Student: What is the starting design, and how does it sit on its target?

The target, a BrnT family toxin from Calothrix elsteri: MKFDWDTNKAASNLSKHGVSFEEAQTVFDDSLYVDFYDPEHSVNEERYLIVGESKRGRLLIVSYTERGDSIRLISARELTRLEREIYEER

The starting nanobody: EVQLVESGGGLVQTGGSLRLSCTASGSISIFLSMGWYRQVPGTQYELVAGIIGDSFIKYEDSVKGRFTISRDNAKNTLYLQMNSLKPEDTGMYYCAGSEPGSIKDSWGQGTQVTVSS

Tutor: All structures here are computed, and each verdict on binding is a prediction from a modelled interface, not a measurement. Residues are numbered sequentially along each chain, not by an antibody scheme.

The nanobody's Leu32 in CDR1 and Ile52 and Phe56 in CDR2 gather around target Phe36, on a hydrophobic stretch of strand. CDR3 hydrogen-bonds to the target's Arg77, Thr80 and Leu82, while framework residues Tyr37 and Leu47 lie against the target helix bearing Leu82 and Glu85. Each trial makes a substitution in the best nanobody so far, the parent.

Student: What does Ile103→Thr do in CDR3?

Tutor: Predicted binding is essentially unchanged. Isoleucine packs against target Arg77, whereas the smaller, polar threonine only grazes target Thr80. That packing seems to contribute little, and the parent stays.

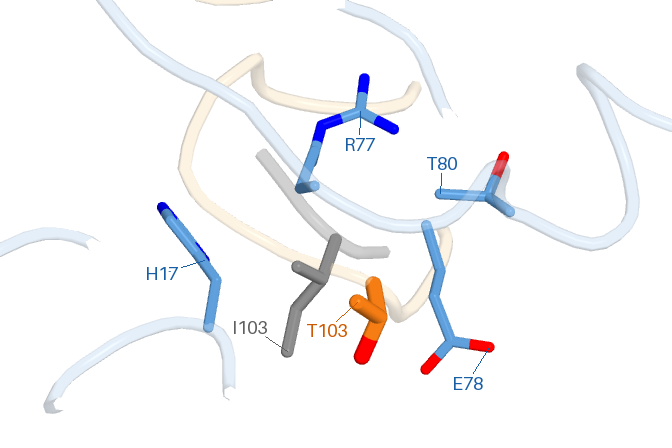
Ile103→Thr near target Arg77 and Thr80, with the old side chain gray, the new one orange and target residues blue. Each close-up shows one of several predicted models, with close polar atoms joined by dashes; the discussion ignores those that don't recur across predictions.

Student: And Gly50→Ser, in CDR2?

Tutor: Computed binding goes down sharply. Glycine sits just within reach of target Ile86, but the serine variant yields no reliable bound arrangement to inspect. The position may need glycine's compactness or backbone freedom.

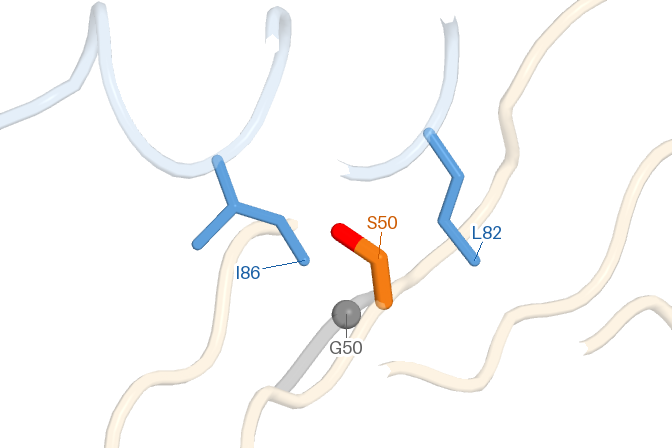
Gly50→Ser with target Leu82 and Ile86.

Student: How about Gly53→Asn in the same loop?

Tutor: The design is predicted to bind about as well as the parent. Glycine merely brushes target Phe36; asparagine packs against it and hydrogen-bonds to the backbone of the target's Tyr37. However, nanobody Ser29 loses its hydrogen bond to target Glu40, which may offset the gain.

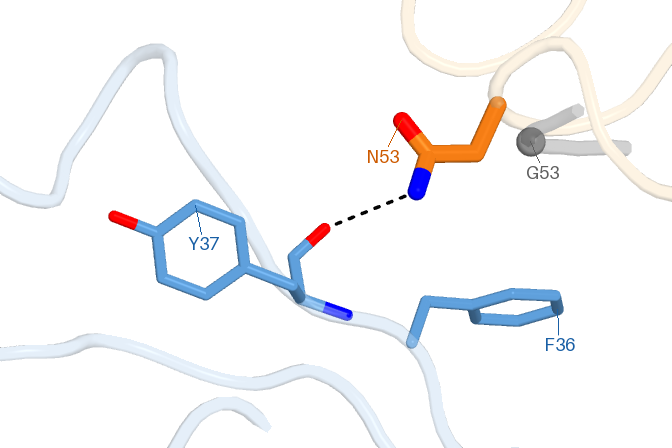
Gly53→Asn with target Phe36 and Tyr37.

Student: What comes of Ser33→Thr in CDR1?

Tutor: Computed binding holds steady. Threonine loses serine's hydrogen bond to target Glu83, but still packs there and also reaches target Leu82. Nanobody Tyr45 gains a backbone hydrogen bond to target Arg81, while the nanobody's Leu32 and Ser98 lose some packing, so it looks like an even trade.

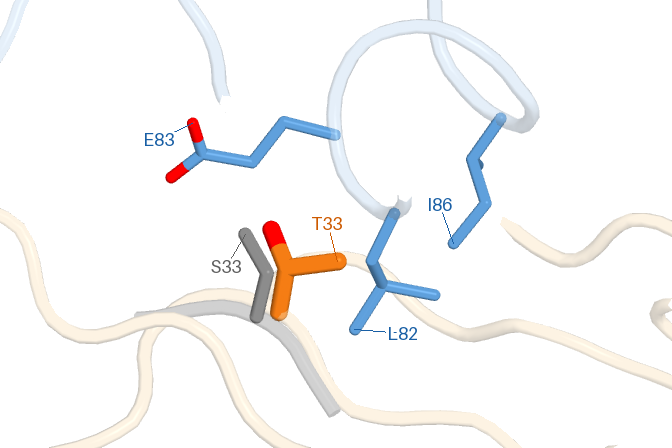
Ser33→Thr with target Leu82, Glu83 and Ile86.

Student: And Ser33→Tyr?

Tutor: Predicted binding is greatly reduced. Serine nestles against target Glu83, while with tyrosine the complex cannot be modelled with confidence. Since threonine is tolerated, the likely problem is a ring too bulky to fit beside the target helix.

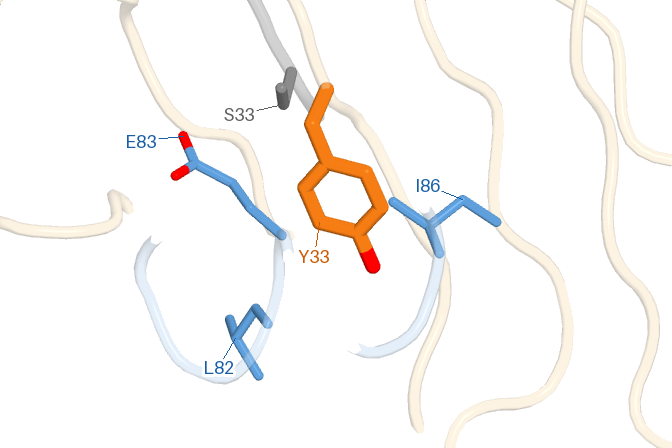
Ser33→Tyr with target Leu82, Glu83 and Ile86.

Student: What about Gly50→Ile?

Tutor: This variant is predicted to bind worse. Isoleucine packs on target Leu82 and Ile86, but the nanobody loses its hydrogen bonds to target Glu40 and Glu85, and its packing on target Ile61. A side chain here may disturb how the whole nanobody sits. Size alone cannot be the explanation, because the smaller serine fares worse still.

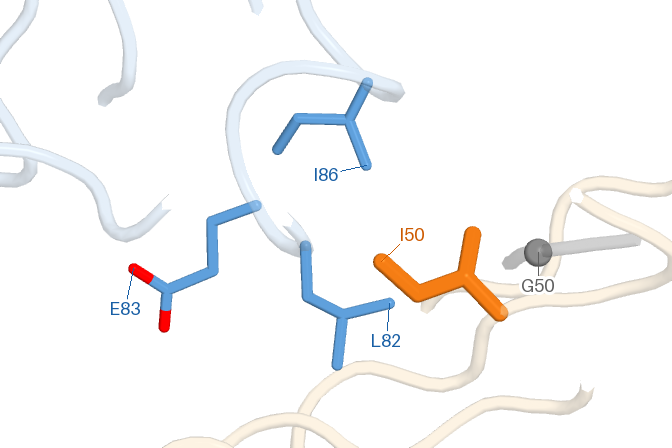
Gly50→Ile with target Leu82, Glu83 and Ile86.

Student: How does Leu32→Phe fare in CDR1?

Tutor: Predicted binding stays about level. The ring covers the same hydrophobic patch as leucine, target Phe36, Leu49 and Ile61, while nanobody Phe56 slips off target Val34. The starting design remains the parent.

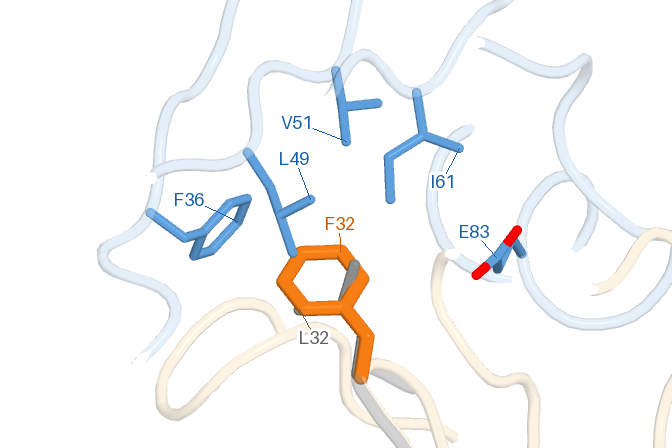
Leu32→Phe with target Phe36, Leu49 and Ile61.

Student: What happens with Pro100→Ile in CDR3?

Tutor: Computed binding goes up, and this becomes the parent. Both residues pack on target Leu49 and make a backbone hydrogen bond to target Arg77; the new contact is elsewhere, between nanobody Leu47 and target Ile86. Isoleucine may fit the hydrophobic surface better, or removing proline's ring may let the loop settle, but the contacts cannot tell us which.

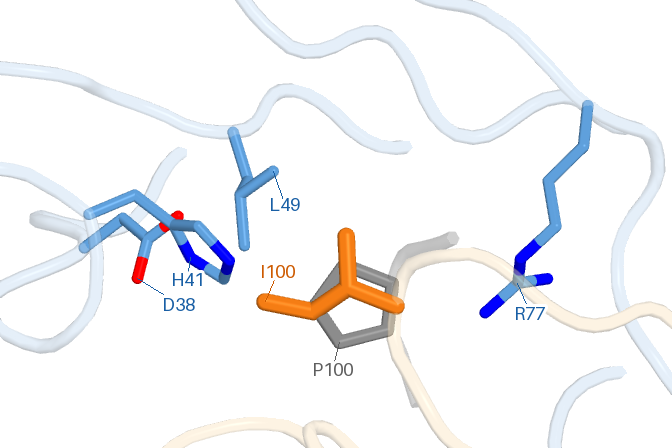
Pro100→Ile with target Asp38, His41, Leu49 and Arg77.

Student: With Ile100 in place, what does Ser98→His do in CDR3?

Tutor: The design is predicted to bind far worse. Serine hydrogen-bonds to target Thr80 and packs on both it and target Glu83; histidine keeps only the Thr80 packing. Nanobody Ser102 also loses its backbone hydrogen bond to target Arg77, and the framework loses packing on the target helix. The rigid ring may be unsettling both regions.

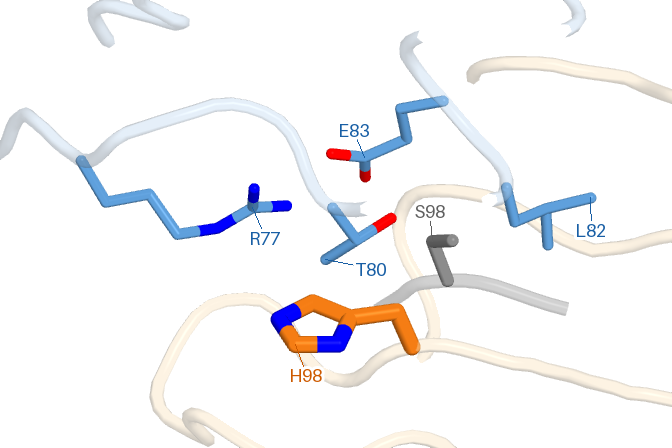
Ser98→His with target Arg77, Thr80 and Glu83.

Student: And Ser29→Asn in CDR1?

Tutor: There is no real change in predicted binding. Serine's hydrogen bond to target Glu40 gives way to simple packing on that residue, suggesting that this bond is dispensable.

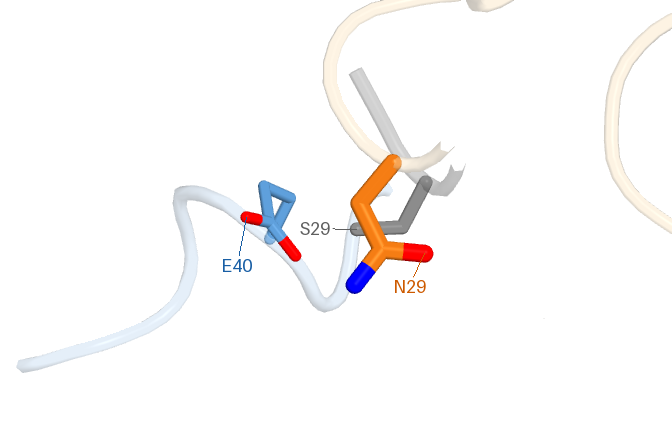
Ser29→Asn with target Glu40.

Student: What about Phe56→Tyr in CDR2?

Tutor: Computed binding stays much the same. Either ring packs on target Val34, Phe36, Ile86 and Tyr87. Nanobody Lys58 gains a salt bridge to target Glu88 with no evident benefit, perhaps because exposed charges are already well served by water.

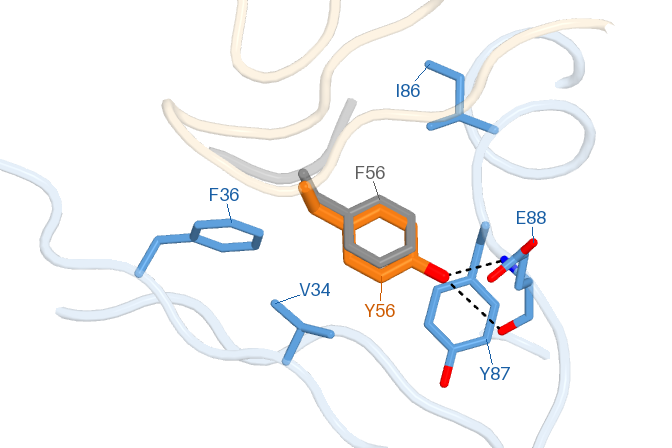
Phe56→Tyr with target Val34, Phe36, Ile86, Tyr87 and Glu88.

Student: What does Leu32→Phe do on the Ile100 parent?

Tutor: Predicted binding is improved, and Phe32 is carried forward alongside Ile100. In this parent, leucine packs on target Leu49 and Ile61 but no longer on target Phe36, whereas phenylalanine reaches all three. That may explain why the same substitution was neutral earlier, when leucine already covered the patch. A substitution's value can depend on the rest of the design.

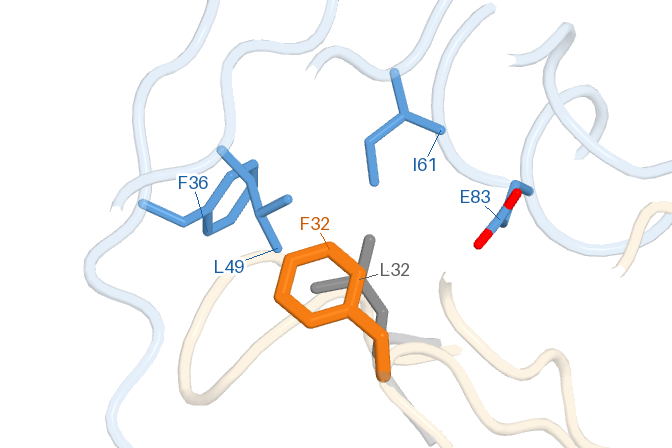
Leu32→Phe with target Phe36, Leu49, Ile61 and Glu83.

Student: How does Ile103→Leu compare with that parent?

Tutor: The two are predicted to bind similarly. Leucine packs on target Arg77 as isoleucine does, so the different branching seems not to matter.

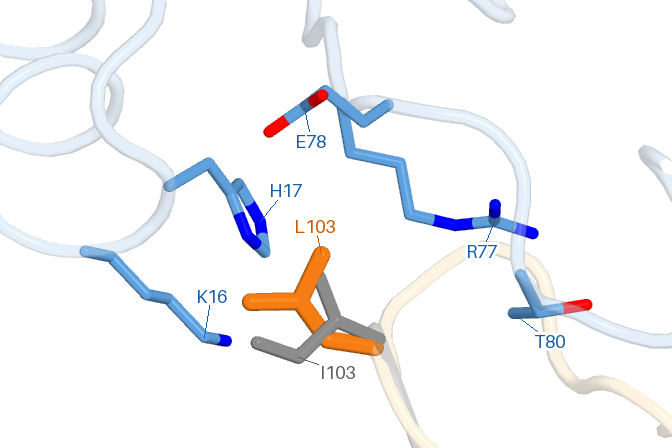
Ile103→Leu with target Lys16, His17, Arg77 and Thr80.

Student: And its CDR3 neighbor, Lys104→Ser?

Tutor: Predicted binding is unchanged. Both residues only skim target Thr80, so lysine's length and charge appear to do little for the interface.

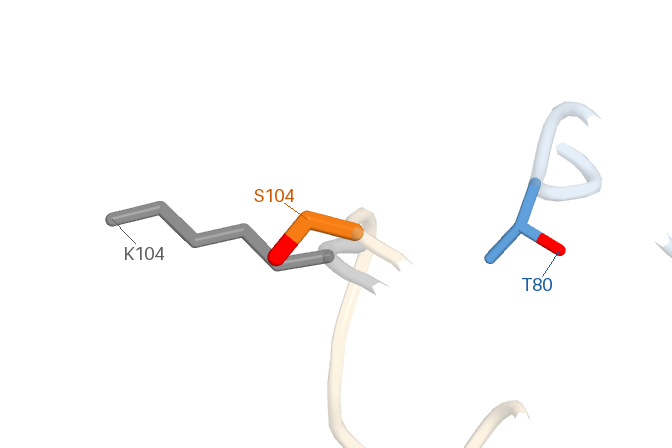
Lys104→Ser with target Thr80.

Student: What of Ile103→Ser?

Tutor: Computed binding hardly moves. Packing on target Arg77 dwindles to faint contact with it and target Thr80. With threonine, leucine and serine all tolerated, this side chain looks peripheral.

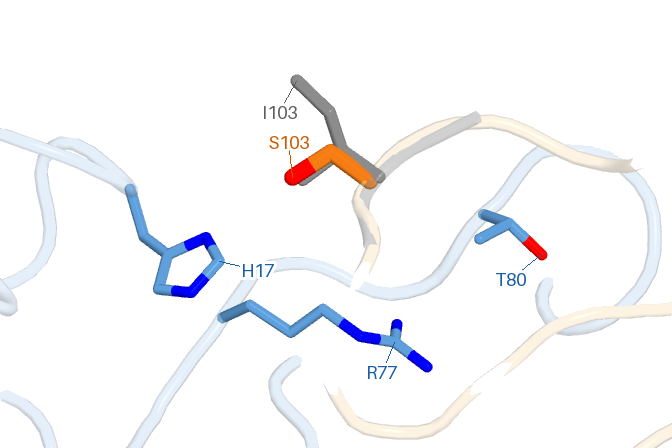
Ile103→Ser with target His17, Arg77 and Thr80.

Student: What happens with Ser98→Arg?

Tutor: Predicted binding is about the same. Arginine packs on target Thr80 but loses the hydrogen bond to it and the packing on target Glu83, and it brings a positive charge near target Arg77. Nanobody Phe32 gains packing on target Val51 and Glu83, which may compensate, while the framework's contacts shift along the helix.

So neither size nor the lost hydrogen bond alone explains the histidine result. Perhaps arginine's flexible chain can adapt where a ring cannot.

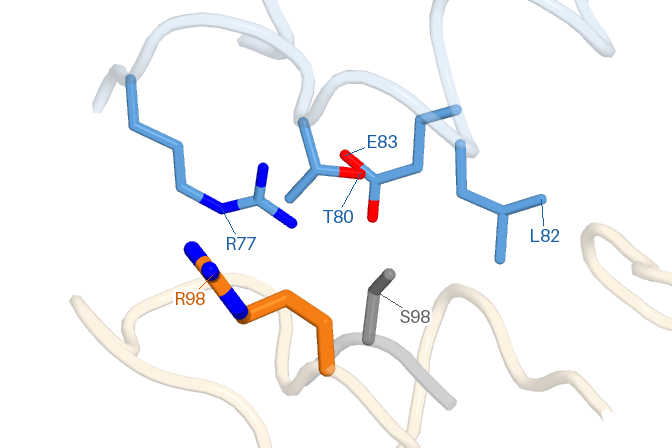
Ser98→Arg with target Arg77, Thr80 and Glu83.

Student: And Phe56→Tyr, now that the parent has Phe32?

Tutor: Computed binding is again level. Tyrosine keeps phenylalanine's packing on target Val34, Phe36, Ile86 and Tyr87. The ring appears to do the work, with the hydroxyl adding little.

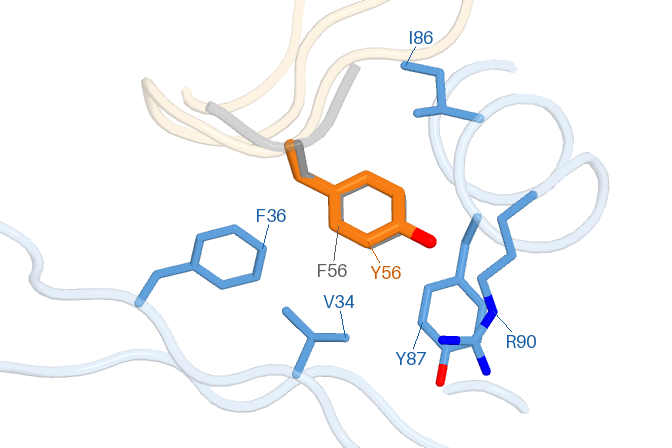
Phe56→Tyr with target Val34, Phe36, Ile86, Tyr87 and Arg90.

Student: What does Glu99→Arg do in CDR3?

Tutor: Computed binding goes down. The backbone hydrogen bond to target Arg77 survives, so the contacts do not explain the loss. Reversing the charge may be unfavorable on a loop that binds an arginine, but that is conjecture.

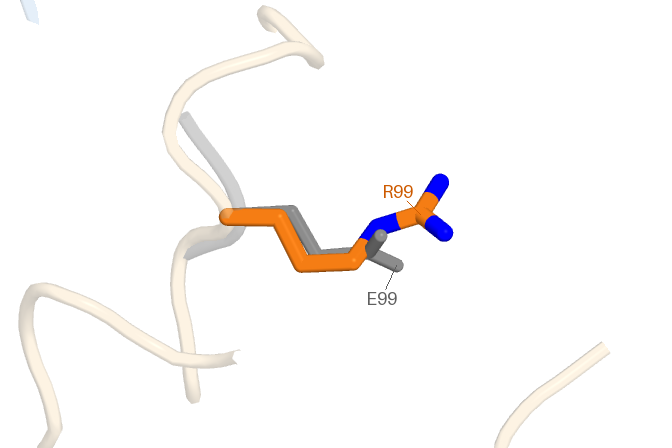
Glu99→Arg, with no target residue close enough to be drawn.

Student: And Ser33→Ala?

Tutor: Predicted binding is effectively unchanged. Alanine gives up the hydrogen bond and packing with target Glu83 and rests on target Leu82 instead. Nanobody Phe32 and Tyr45 gain contacts, while its Leu47, Ile52 and Phe56 lose some. Taken with threonine and tyrosine, this suggests that small size matters more here than a hydroxyl.

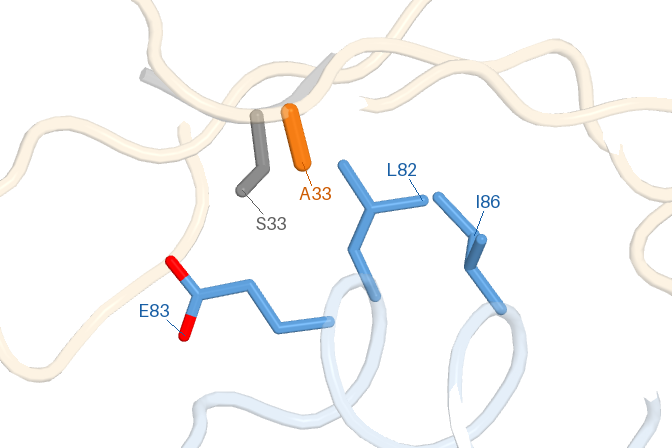
Ser33→Ala with target Leu82, Glu83 and Ile86.

Student: Which design is best overall?

Tutor: The one carrying Pro100→Ile and Leu32→Phe. It is predicted to bind far better than the start, though confidence in its modelled interface is only moderate.

Its sequence is: EVQLVESGGGLVQTGGSLRLSCTASGSISIFFSMGWYRQVPGTQYELVAGIIGDSFIKYEDSVKGRFTISRDNAKNTLYLQMNSLKPEDTGMYYCAGSEIGSIKDSWGQGTQVTVSS

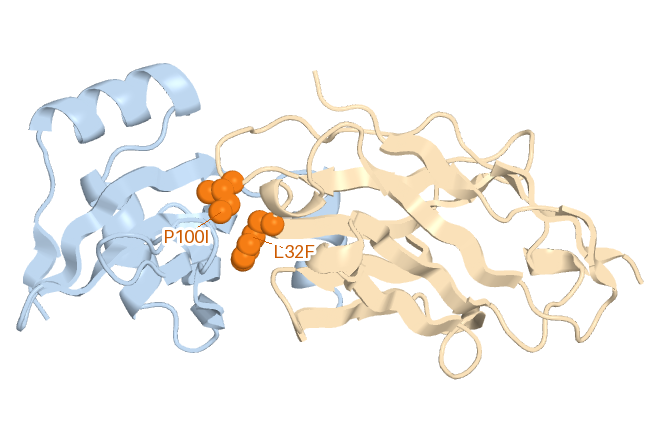
The whole final complex, with the target pale blue, the nanobody pale orange and the side chains that differ from the start as orange spheres.

Student: So what does this target want from a binder?

Tutor: The predictions favor hydrophobic coverage of the target's strands. On the nanobody, that means Ile100 against target Leu49, together with Phe32 across target Phe36, Leu49 and Ile61. Nanobody Ile52 and an aromatic ring at 56, either phenylalanine or tyrosine, extend the coverage to target Ile86.

Around this core, the best model has CDR3 backbone hydrogen bonds to target Arg77, nanobody Ser98 and Asp105 bonded to target Thr80, and nanobody Tyr37, Leu47 and Lys58 along the target's Leu82 to Glu89 stretch. Several of these positions were never varied, so their importance is inferred from contacts alone.

The predictions also favor keeping glycine at nanobody position 50 and a small residue at 33, and avoiding histidine at 98 and arginine at 99. Positions 29, 53, 103 and 104 accept the substitutions tried, but gain nothing from them.